# Mutating a nanobody against a YkgJ family cysteine cluster protein

The target is a YkgJ family cysteine cluster protein from a Thermoprotei archaeon: MQIKVSKNIRKIKFRCVKCGNCCKAFLYEKWRLELYRNEVEYLEKIGYKDFYYQRSGSFFMRTSSHGCYFLQGNRCQLILRHKWYPWNCSLFPLQLVKTAEIIEIRLNPAAEDICNGIGYGKYLNNRIREIINQVKYFMTYGEPDIYGRRFYSRKDE

The starting nanobody, our first template, is numbered sequentially along its chain: EVQLLESGGGLVQPGGSLRLSCAASGRTFSLVRQGWFRQAPGKGREFVATITILNGRTYYGDSVKGRFTISRDNSKNTAYLQMNSLRAEDTAVYYCAALRRFAGRDFGESVYNYWGQGTQVTVSS

Computed backbone of the complex, before any changes:
């Protein structure tokens, strides 16, 4: 399994401006936010229920007409209350595209259209480096490292 | 279905200005971009400008940067193309286009789902 970084994404600037729009992207396309079993178990352990559904053996975040289950007032309640969020949420404005031989780190197709933080802040270089390490962990253990990511994104401004 | 209706084309002198309008109607609630392409006689369609509906970002083809401005009135589902400092090479049929699926930084004609009939712009002395 090889890790590939899409050309030109290192030149993109990004800073989260807390617009909440990425948590609403499910309203515009048939998107499903996949949750990993250890993430579901973690969220159940800290008291949440009914936040996911299952399809074909995979777990997905529940949504409503207003967006993600945890979105309130344009703020993710997981980040606000627990300083933590699912791995696939933490990748935005990037995404992983998997084939049999390659995991590719790409710009999320929705980022230009929905994210008010694209073009501001810092280049994605450090975030890409972190994502590469997270993908290596995932390739080794078959699950994301839910504890090692807990607080670092809150310090980026 | 989405329908796009262009208006505002015509004849104008070099250095002049025109404003094109593109009214979107039908099932417009899921559109993510509106934009403009143009086709001069004997040439392929050229990207002119696009605007993202959700966050209002604008993008321009190199040949029109600084002279053309795209804007949108979301309440009317209408995009506008203000064309200033017009040149003879701007003469073309201008097509409004709209996009339903997120396409990242792909601005090529192949990603646009819906097309208008076109409006003629002629820049001539």
């Amino acid at each position: 399994m090889q890790i590939k970084v899409s050309k030109n994404i290192r030149k993109i600037k990004f800073r989260c401006v807390k617009c909440g729009n990425c948590c609403k992207a499910f309203l515009y396309e048939k998107w499903r936010l996949e949750l990993y079993r250890n993430e579901v178990e973690y969220l159940e352990k800290i008291g949440y229920k009914d936040f996911y559904y299952q399809r074909s053996g995979s777990f997905f975040m529940r949504t409503s007409s207003h967006g993600c289950y945890f979105l309130q007032g344009n703020r993710c309640q997981l980040i606000l209350r627990h300083k933590w969020y699912p791995w696939n949420c933490s990748l935005f404005p990037l995404q992983l595209v998997k084939t049999a031989e390659i995991i590719e780190i790409r710009l999320n197709p929705a980022a230009e259209d929905i994210c008010n933080g694209i073009g501001y802040g810092k280049y994605l270089n450090n975030r890409i480096r972190e994502i590469i390490n997270q993908v290596k962990y995932f390739m080794t253990y078959g699950e994301p490292d839910i504890y090692g990511r807990r607080f670092y994104s809150r310090k980026d401004e | 279905e989405v329908q796009l209706l262009e208006s505002g084309g015509g004849l104008v002198q070099p250095g002049g200005s025109l404003r094109l309008s593109c009214a979107a109607s039908g099932r417009t609630f899921s559109l993510v971009r509106q934009g403009w392409f143009r086709q001069a006689p004997g040439k392929g369609r050229e990207f002119v400008a696009t605007i993202t509906i959700l966050n209002g970002r604008t993008y321009y083809g190199d040949s029109v940067k600084g002279r053309f401005t795209i804007s949108r009135d979301n309440s009317k589902n209408t995009a506008y193309l203000q064309m200033n400092s017009l040149r003879a090479e701007d003469t073309a049929v201008y097509y409004c286009a709209a996009l339903r699926r997120f396409a990242g930084r792909d601005f090529g004609e192949s990603v646009y789902n819906y097309w208008g009939q076109g409006t003629q712009v002629t820049v001539s002395s």

All structures and binding outcomes here are predictions from computer-built interfaces, not measurements.

## p.Phe102Lys

Does p.Phe102Lys in the binder's CDR3 improve recognition of the target? No, predicted recognition worsens greatly. Phe102 rests against the target's Tyr28, Glu29, Pro109, Ala110, Asp113 and Ile114, and its backbone hydrogen-bonds to Glu29. With lysine, no reliable binding arrangement emerges. A flexible, charged chain is probably a poor substitute for a broad ring on this partly nonpolar surface.

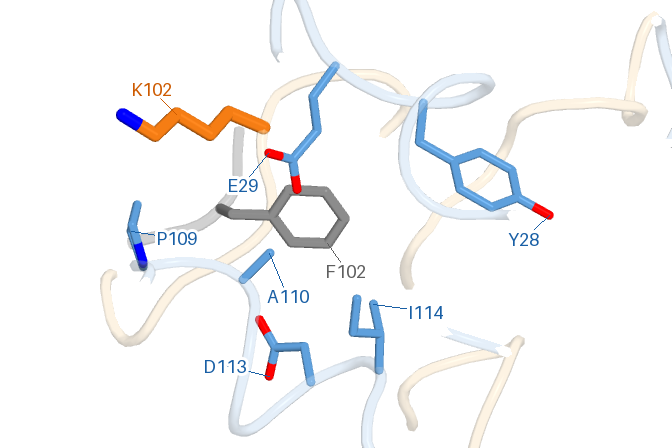
The p.Phe102Lys site, with the old side chain gray, the new one orange and target residues, including Tyr28, Pro109 and Ile114, blue. Throughout, dashed lines are the polar contacts of just the one model drawn; some don't hold up in repeat predictions, and the text doesn't count them.

## p.Leu54Gln

Is p.Leu54Gln in CDR2 a gain-of-affinity mutation? No, predicted affinity is essentially unchanged. Leu54 touches the target's Tyr28 and Ile114. Glutamine stays against Ile114 and hydrogen-bonds to Tyr28, apparently an even trade, so the template keeps leucine.

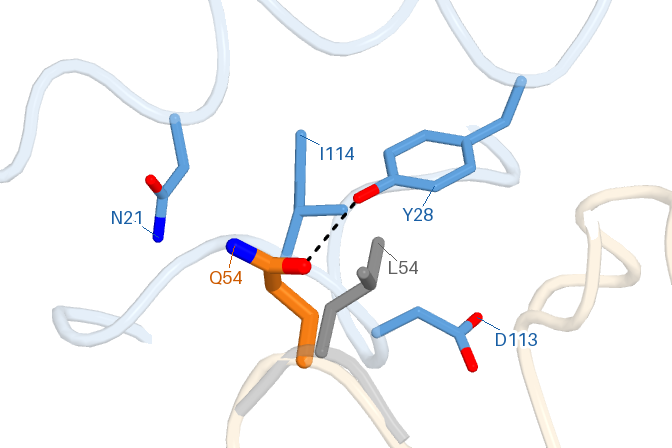
The p.Leu54Gln site with target Tyr28 and Ile114.

## p.Arg105Gln

Relative to the template, would p.Arg105Gln in CDR3 be expected to raise or lower binding? Neither; it would likely leave binding about the same. Arg105 lies against target Ile12, Leu107 and Glu112, forming a salt bridge with the last. Glutamine retains the Leu107 contact and hydrogen-bonds to Glu112, which suggests the charge is dispensable here. Arginine stays.

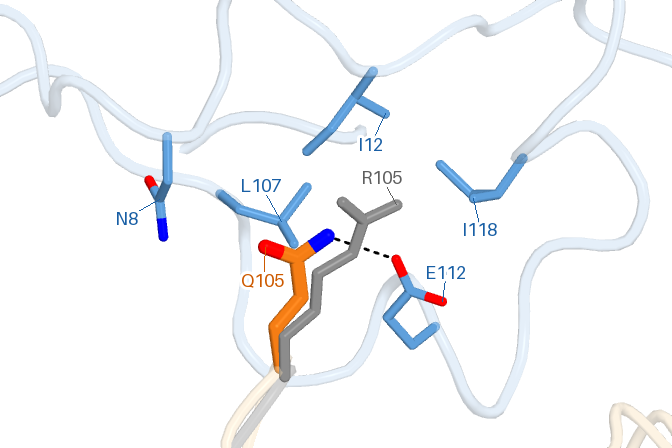
The p.Arg105Gln site with target Ile12, Leu107 and Glu112.

## p.Asn55His

Does the design with p.Asn55His in CDR2 gain or lose affinity? It is predicted to lose affinity. Asn55 hydrogen-bonds to the target backbone at Glu112 and Asp113. Histidine bonds instead to target Asn116 and the Ile114 backbone, while binder Leu54 loses touch with target Tyr28. The new bonds seem not to repay what the bulkier ring displaces.

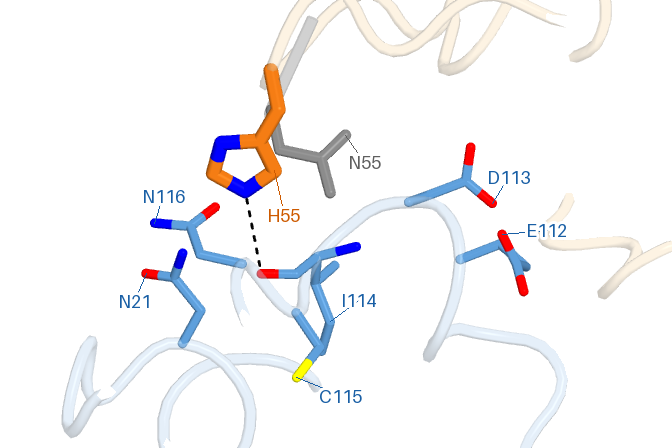
The p.Asn55His site with target Glu112, Asp113, Ile114 and Asn116.

## p.Phe102Leu

Does p.Phe102Leu confer better recognition of the target? No, modelled recognition falls sharply. Where phenylalanine spans the target surface from Tyr28 to Ile114, the leucine design cannot be placed with confidence. Hydrophobicity alone appears insufficient, and the size and flatness of an aromatic ring may matter.

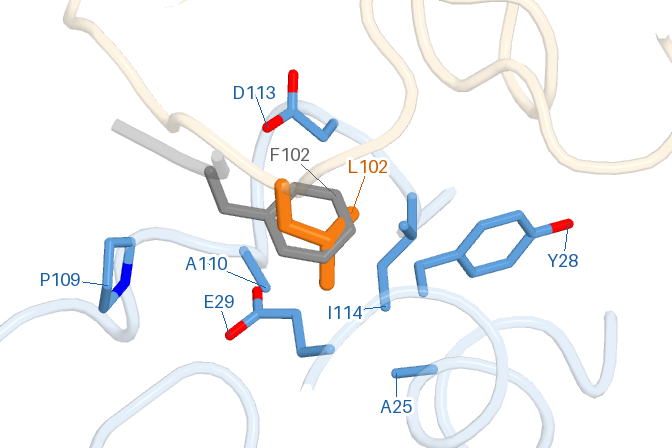
The p.Phe102Leu site with target Tyr28, Pro109 and Ile114.

## p.Arg33Leu, p.Leu54Met and p.Gly104Ser

Do p.Arg33Leu, p.Leu54Met and p.Gly104Ser together bring a gain in affinity? No, they greatly reduce predicted affinity. In the template, Arg33 of CDR1 forms a salt bridge with target Asp113, Leu54 touches target Tyr28 and Ile114, and Gly104 of CDR3 shares a backbone hydrogen bond with target Pro109. The new design yields no dependable complex. Losing the salt bridge could contribute, but the mutations cannot be judged separately.

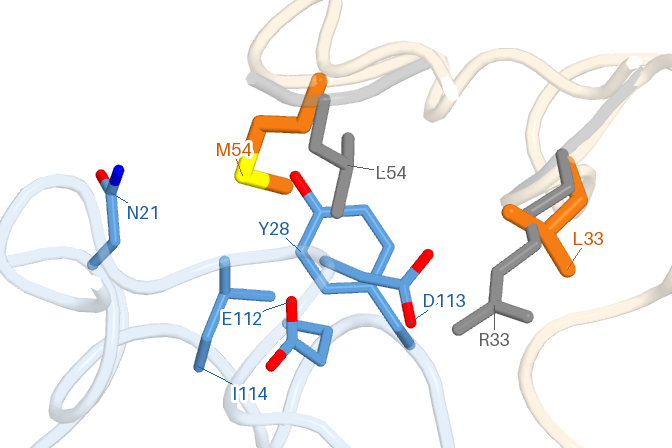
The p.Leu54Met and p.Arg33Leu sites, laid onto the earlier design's pose, with target Tyr28, Asp113 and Ile114.

## p.Val32Ile

Would p.Val32Ile in CDR1 be expected to raise or lower binding? Neither, most likely. Valine only grazes target Asp113, whereas the longer isoleucine reaches both Asp113 and Tyr28. The added contact brings no clear predicted benefit, and the template keeps valine.

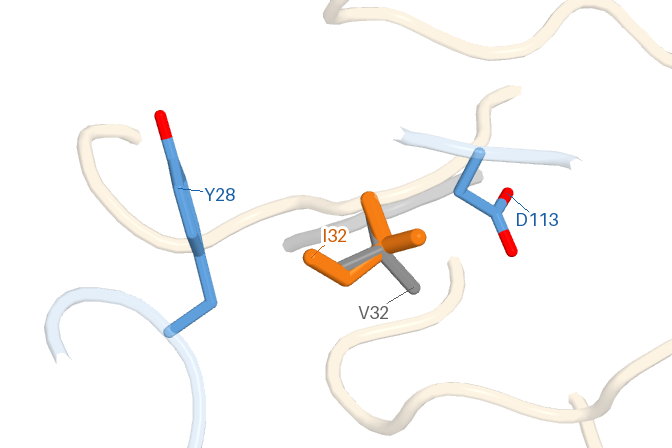
The p.Val32Ile site with target Tyr28 and Asp113.

## p.Tyr59Leu, p.Phe102Tyr and p.Gly104Asp

Does a design combining p.Tyr59Leu, p.Phe102Tyr and p.Gly104Asp gain or lose affinity? It suffers a large predicted loss and has no trustworthy bound structure. Leucine cannot make the hydrogen bond from Tyr59 in CDR2 to target Glu112, the ring at 102 acquires a hydroxyl, and aspartate brings negative charge toward an acidic part of the target. This design alone cannot show which change is responsible.

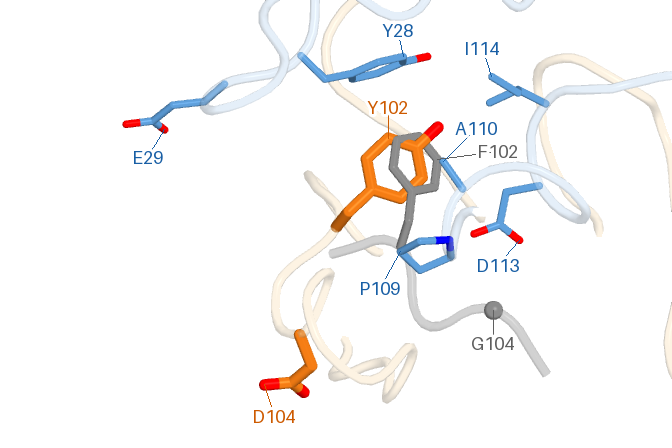
The p.Phe102Tyr and p.Gly104Asp sites with target Glu29, Pro109 and Asp113.

## p.Gly104Tyr

Does p.Gly104Tyr improve recognition of the target? No, computed recognition is far worse. Glycine brings the binder's backbone close enough to hydrogen-bond with that of target Pro109, and with tyrosine no convincing complex forms. A side chain may crowd this approach or disfavor the loop shape that glycine allows.

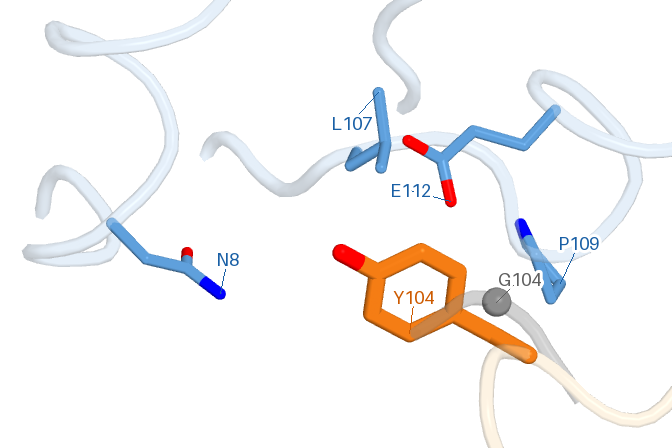
The p.Gly104Tyr site with target Leu107, Pro109 and Glu112.

## p.Leu54Arg

Is p.Leu54Arg a gain-of-affinity mutation? No, it reduces predicted affinity. The nanobody sits differently, with arginine against target Ile118 instead of leucine's partners, Tyr28 and Ile114. A long, charged side chain seems ill suited to the original, largely nonpolar spot.

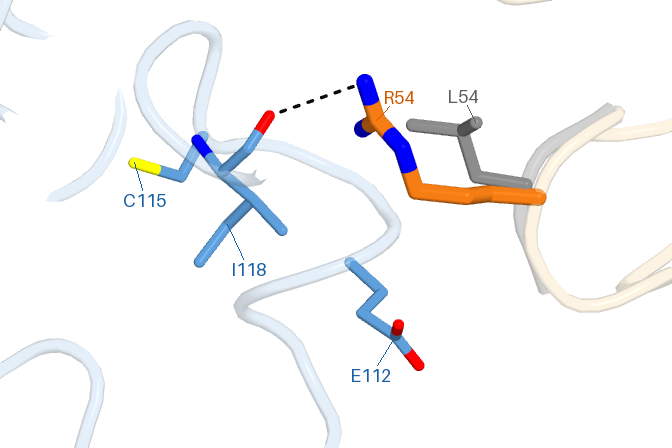
The p.Leu54Arg site, with the old binder laid onto the new pose, and target Glu112, Cys115 and Ile118.

## p.Arg33Tyr, p.Arg100Asn and p.Phe102Ser

Would p.Arg33Tyr, p.Arg100Asn and p.Phe102Ser together be expected to raise or lower binding? Lower it, most likely, and by a lot. The design gives up the salt bridge to target Asp113 and the ring at binder position 102, and its placement becomes uncertain. Arg100 in CDR3 only brushes target Glu29, so the other losses look more suspect, though none is isolated.

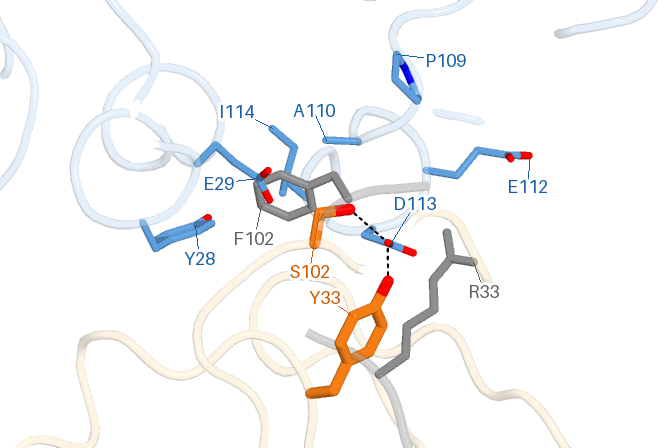
The p.Phe102Ser and p.Arg33Tyr sites with target Tyr28, Pro109 and Asp113.

## p.Leu54Pro

Does the p.Leu54Pro design gain or lose affinity compared with the template? Neither; predicted affinity is roughly conserved. Proline keeps the contacts with target Tyr28 and Ile114 and adds Asp113. Binder Asn55 gains a backbone hydrogen bond with target Asp113, while binder Arg57 loses its bond to the target's Glu112 backbone. These shifts may cancel, and leucine stays.

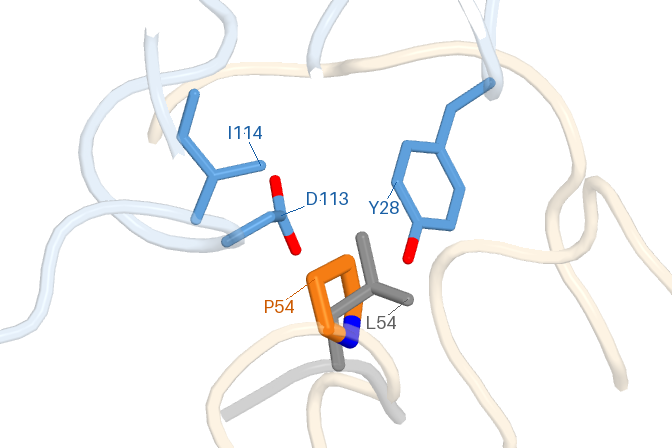
The p.Leu54Pro site with target Tyr28, Asp113 and Ile114.

## p.Phe102Tyr

Does p.Phe102Tyr alone confer improved recognition? Yes, predicted recognition improves, and this design becomes the template. The ring still covers target Pro109, Ala110, Asp113 and Ile114, but trades its Tyr28 and Glu29 contacts for a hydrogen bond to the Leu27 backbone. Binder Leu54 also shifts from target Tyr28 to Leu27, and binder Arg105 leaves target Leu107.

Tyrosine plausibly helps by adding a polar anchor while preserving aromatic packing. The earlier loss with p.Tyr59Leu and p.Gly104Asp therefore points to those mutations, or to the combination.

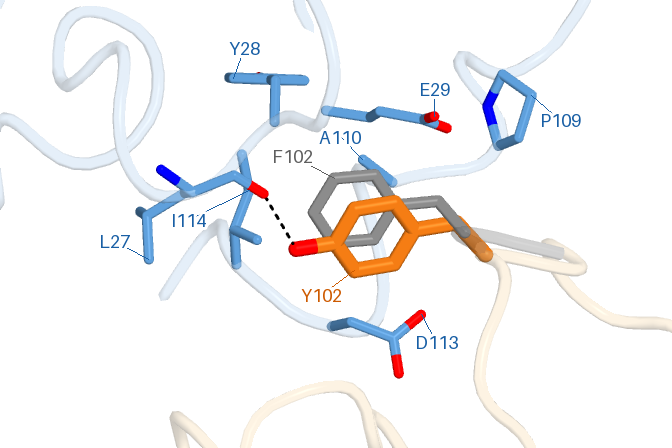
The p.Phe102Tyr site with target Leu27, Pro109, Asp113 and Ile114.

## p.Gly104Ala

Is p.Gly104Ala a gain-of-affinity mutation? No, it lowers modelled affinity. The backbone bond to target Pro109 survives, but binder Tyr102 loses its hydrogen bond to target Leu27, and binder Leu54 moves from that residue to target Asn21. Extra packing by binder Asn55 and Arg57 does not compensate. Even a methyl group seems enough to nudge the nearby tyrosine out of position.

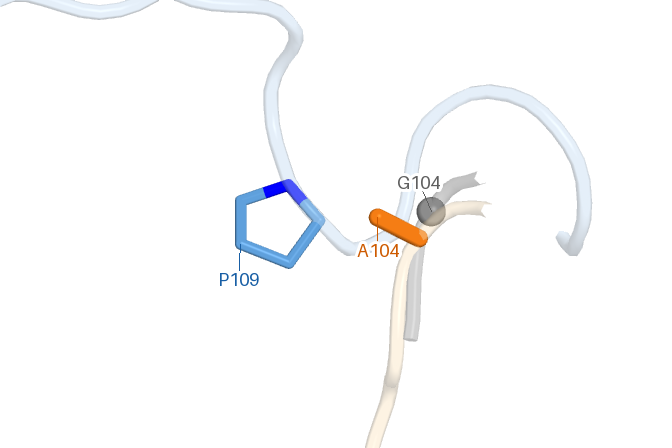
The p.Gly104Ala site with target Pro109.

## p.Thr52Ser, p.Asn55Ile and p.Tyr59Arg

Would p.Thr52Ser, p.Asn55Ile and p.Tyr59Arg, all in CDR2, be expected to raise or lower binding? Raise it, most likely, and all three enter the template.

Serine keeps threonine's contact with target Asp113 and adds a hydrogen bond to it. Ile55 gives up asparagine's bonds to the target backbone but lies along Asp113, Ile114 and Asn116. Arg59 replaces a hydrogen bond to target Glu112 with a salt bridge, and binder Phe107 now meets that glutamate too. Better charge pairing and broader packing may both contribute, but no single mutation can take the credit.

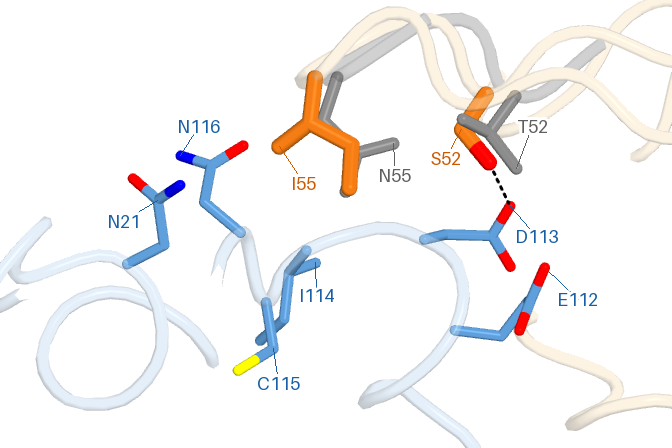
The p.Asn55Ile and p.Thr52Ser sites with target Asp113, Ile114 and Asn116.

## p.Val32Ile on the current template

Does the current template gain or lose affinity with p.Val32Ile? It gains predicted affinity, and the mutation is kept. Isoleucine turns a glancing touch on target Asp113 into close packing, and binder Arg33 also settles against that residue, although binder Leu54 leaves target Asn21. The same mutation was neutral earlier, so its value apparently depends on the surrounding interface.

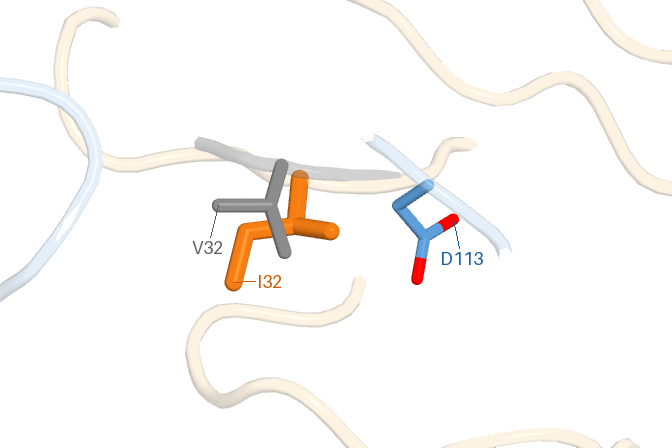
The p.Val32Ile site with target Asp113.

## p.Ile55Glu

Does p.Ile55Glu improve recognition of the target? No, predicted recognition worsens severely. Isoleucine lies along target Asp113, Ile114 and Asn116, whereas the glutamate design finds no credible fit. Its negative charge is probably repelled by the target's Glu112 and Asp113.

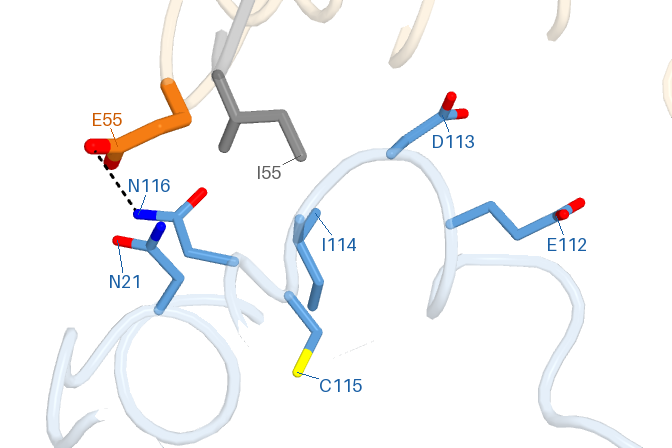
The p.Ile55Glu site with target Glu112, Asp113, Ile114 and Asn116.

## p.Leu54Met

Is p.Leu54Met alone a gain-of-affinity mutation? No, it sharply reduces computed affinity. Methionine keeps target Ile114 but exchanges Leu27 for Asn21 and Tyr28. Binder Tyr102 loses both its hydrogen bond and its packing with target Leu27, and binder Arg33 fits less closely against target Asp113. The cost of this seemingly mild swap may lie in those knock-on effects.

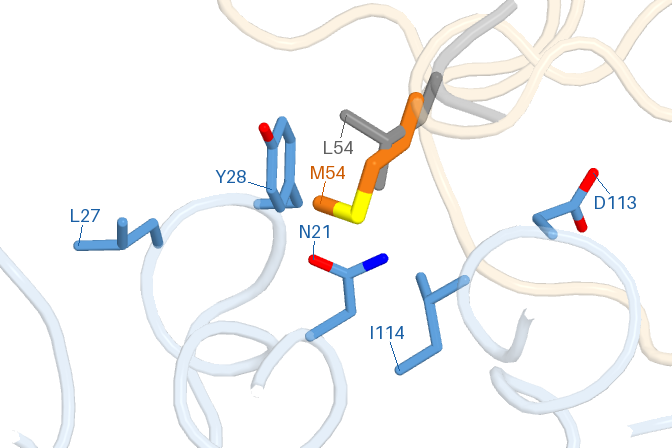
The p.Leu54Met site with target Asn21, Leu27, Tyr28 and Ile114.

## What the target wants from a binder

The best design carries p.Val32Ile, p.Thr52Ser, p.Asn55Ile, p.Tyr59Arg and p.Phe102Tyr. Its interface is modelled with confidence, and its predicted binding is far better than the starting nanobody's.

Its sequence is: EVQLLESGGGLVQPGGSLRLSCAASGRTFSLIRQGWFRQAPGKGREFVATISILIGRTRYGDSVKGRFTISRDNSKNTAYLQMNSLRAEDTAVYYCAALRRYAGRDFGESVYNYWGQGTQVTVSS

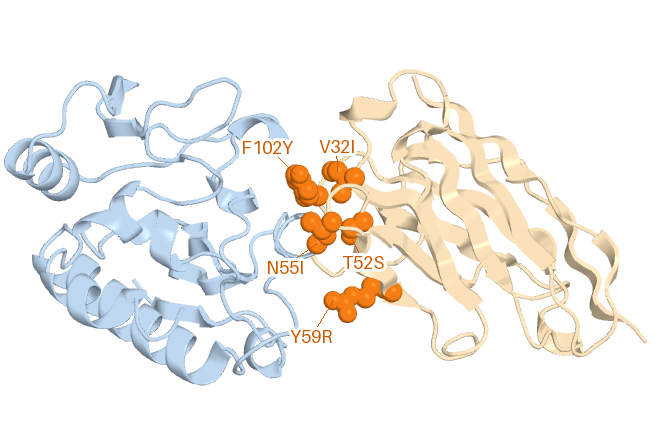
The whole final complex, with the target pale blue, the binder pale orange and side chains that differ from the start as orange spheres.

The predictions favor an aromatic ring at binder position 102, preferably tyrosine, which reaches the target's Leu27 backbone, and glycine at 104 beside target Pro109. They also favor surrounding the target's acidic Glu112 and Asp113 with positive charge, hydrogen bonds and snug packing. Binder Arg59, Arg105 and Phe107 engage the glutamate, though glutamine served about as well at 105 in the starting design. Binder Ile32, Arg33, Ser52 and Ile55 engage the aspartate. Alongside them, binder Arg57 hydrogen-bonds to the target backbone, and binder Arg101 pairs with target Glu29.

At binder position 54, the predictions support keeping leucine: glutamine and proline were tolerated on the starting template, but arginine there and methionine on the final one were not. They also argue against lysine or leucine at 102, an added side chain at 104, and histidine or glutamate at 55.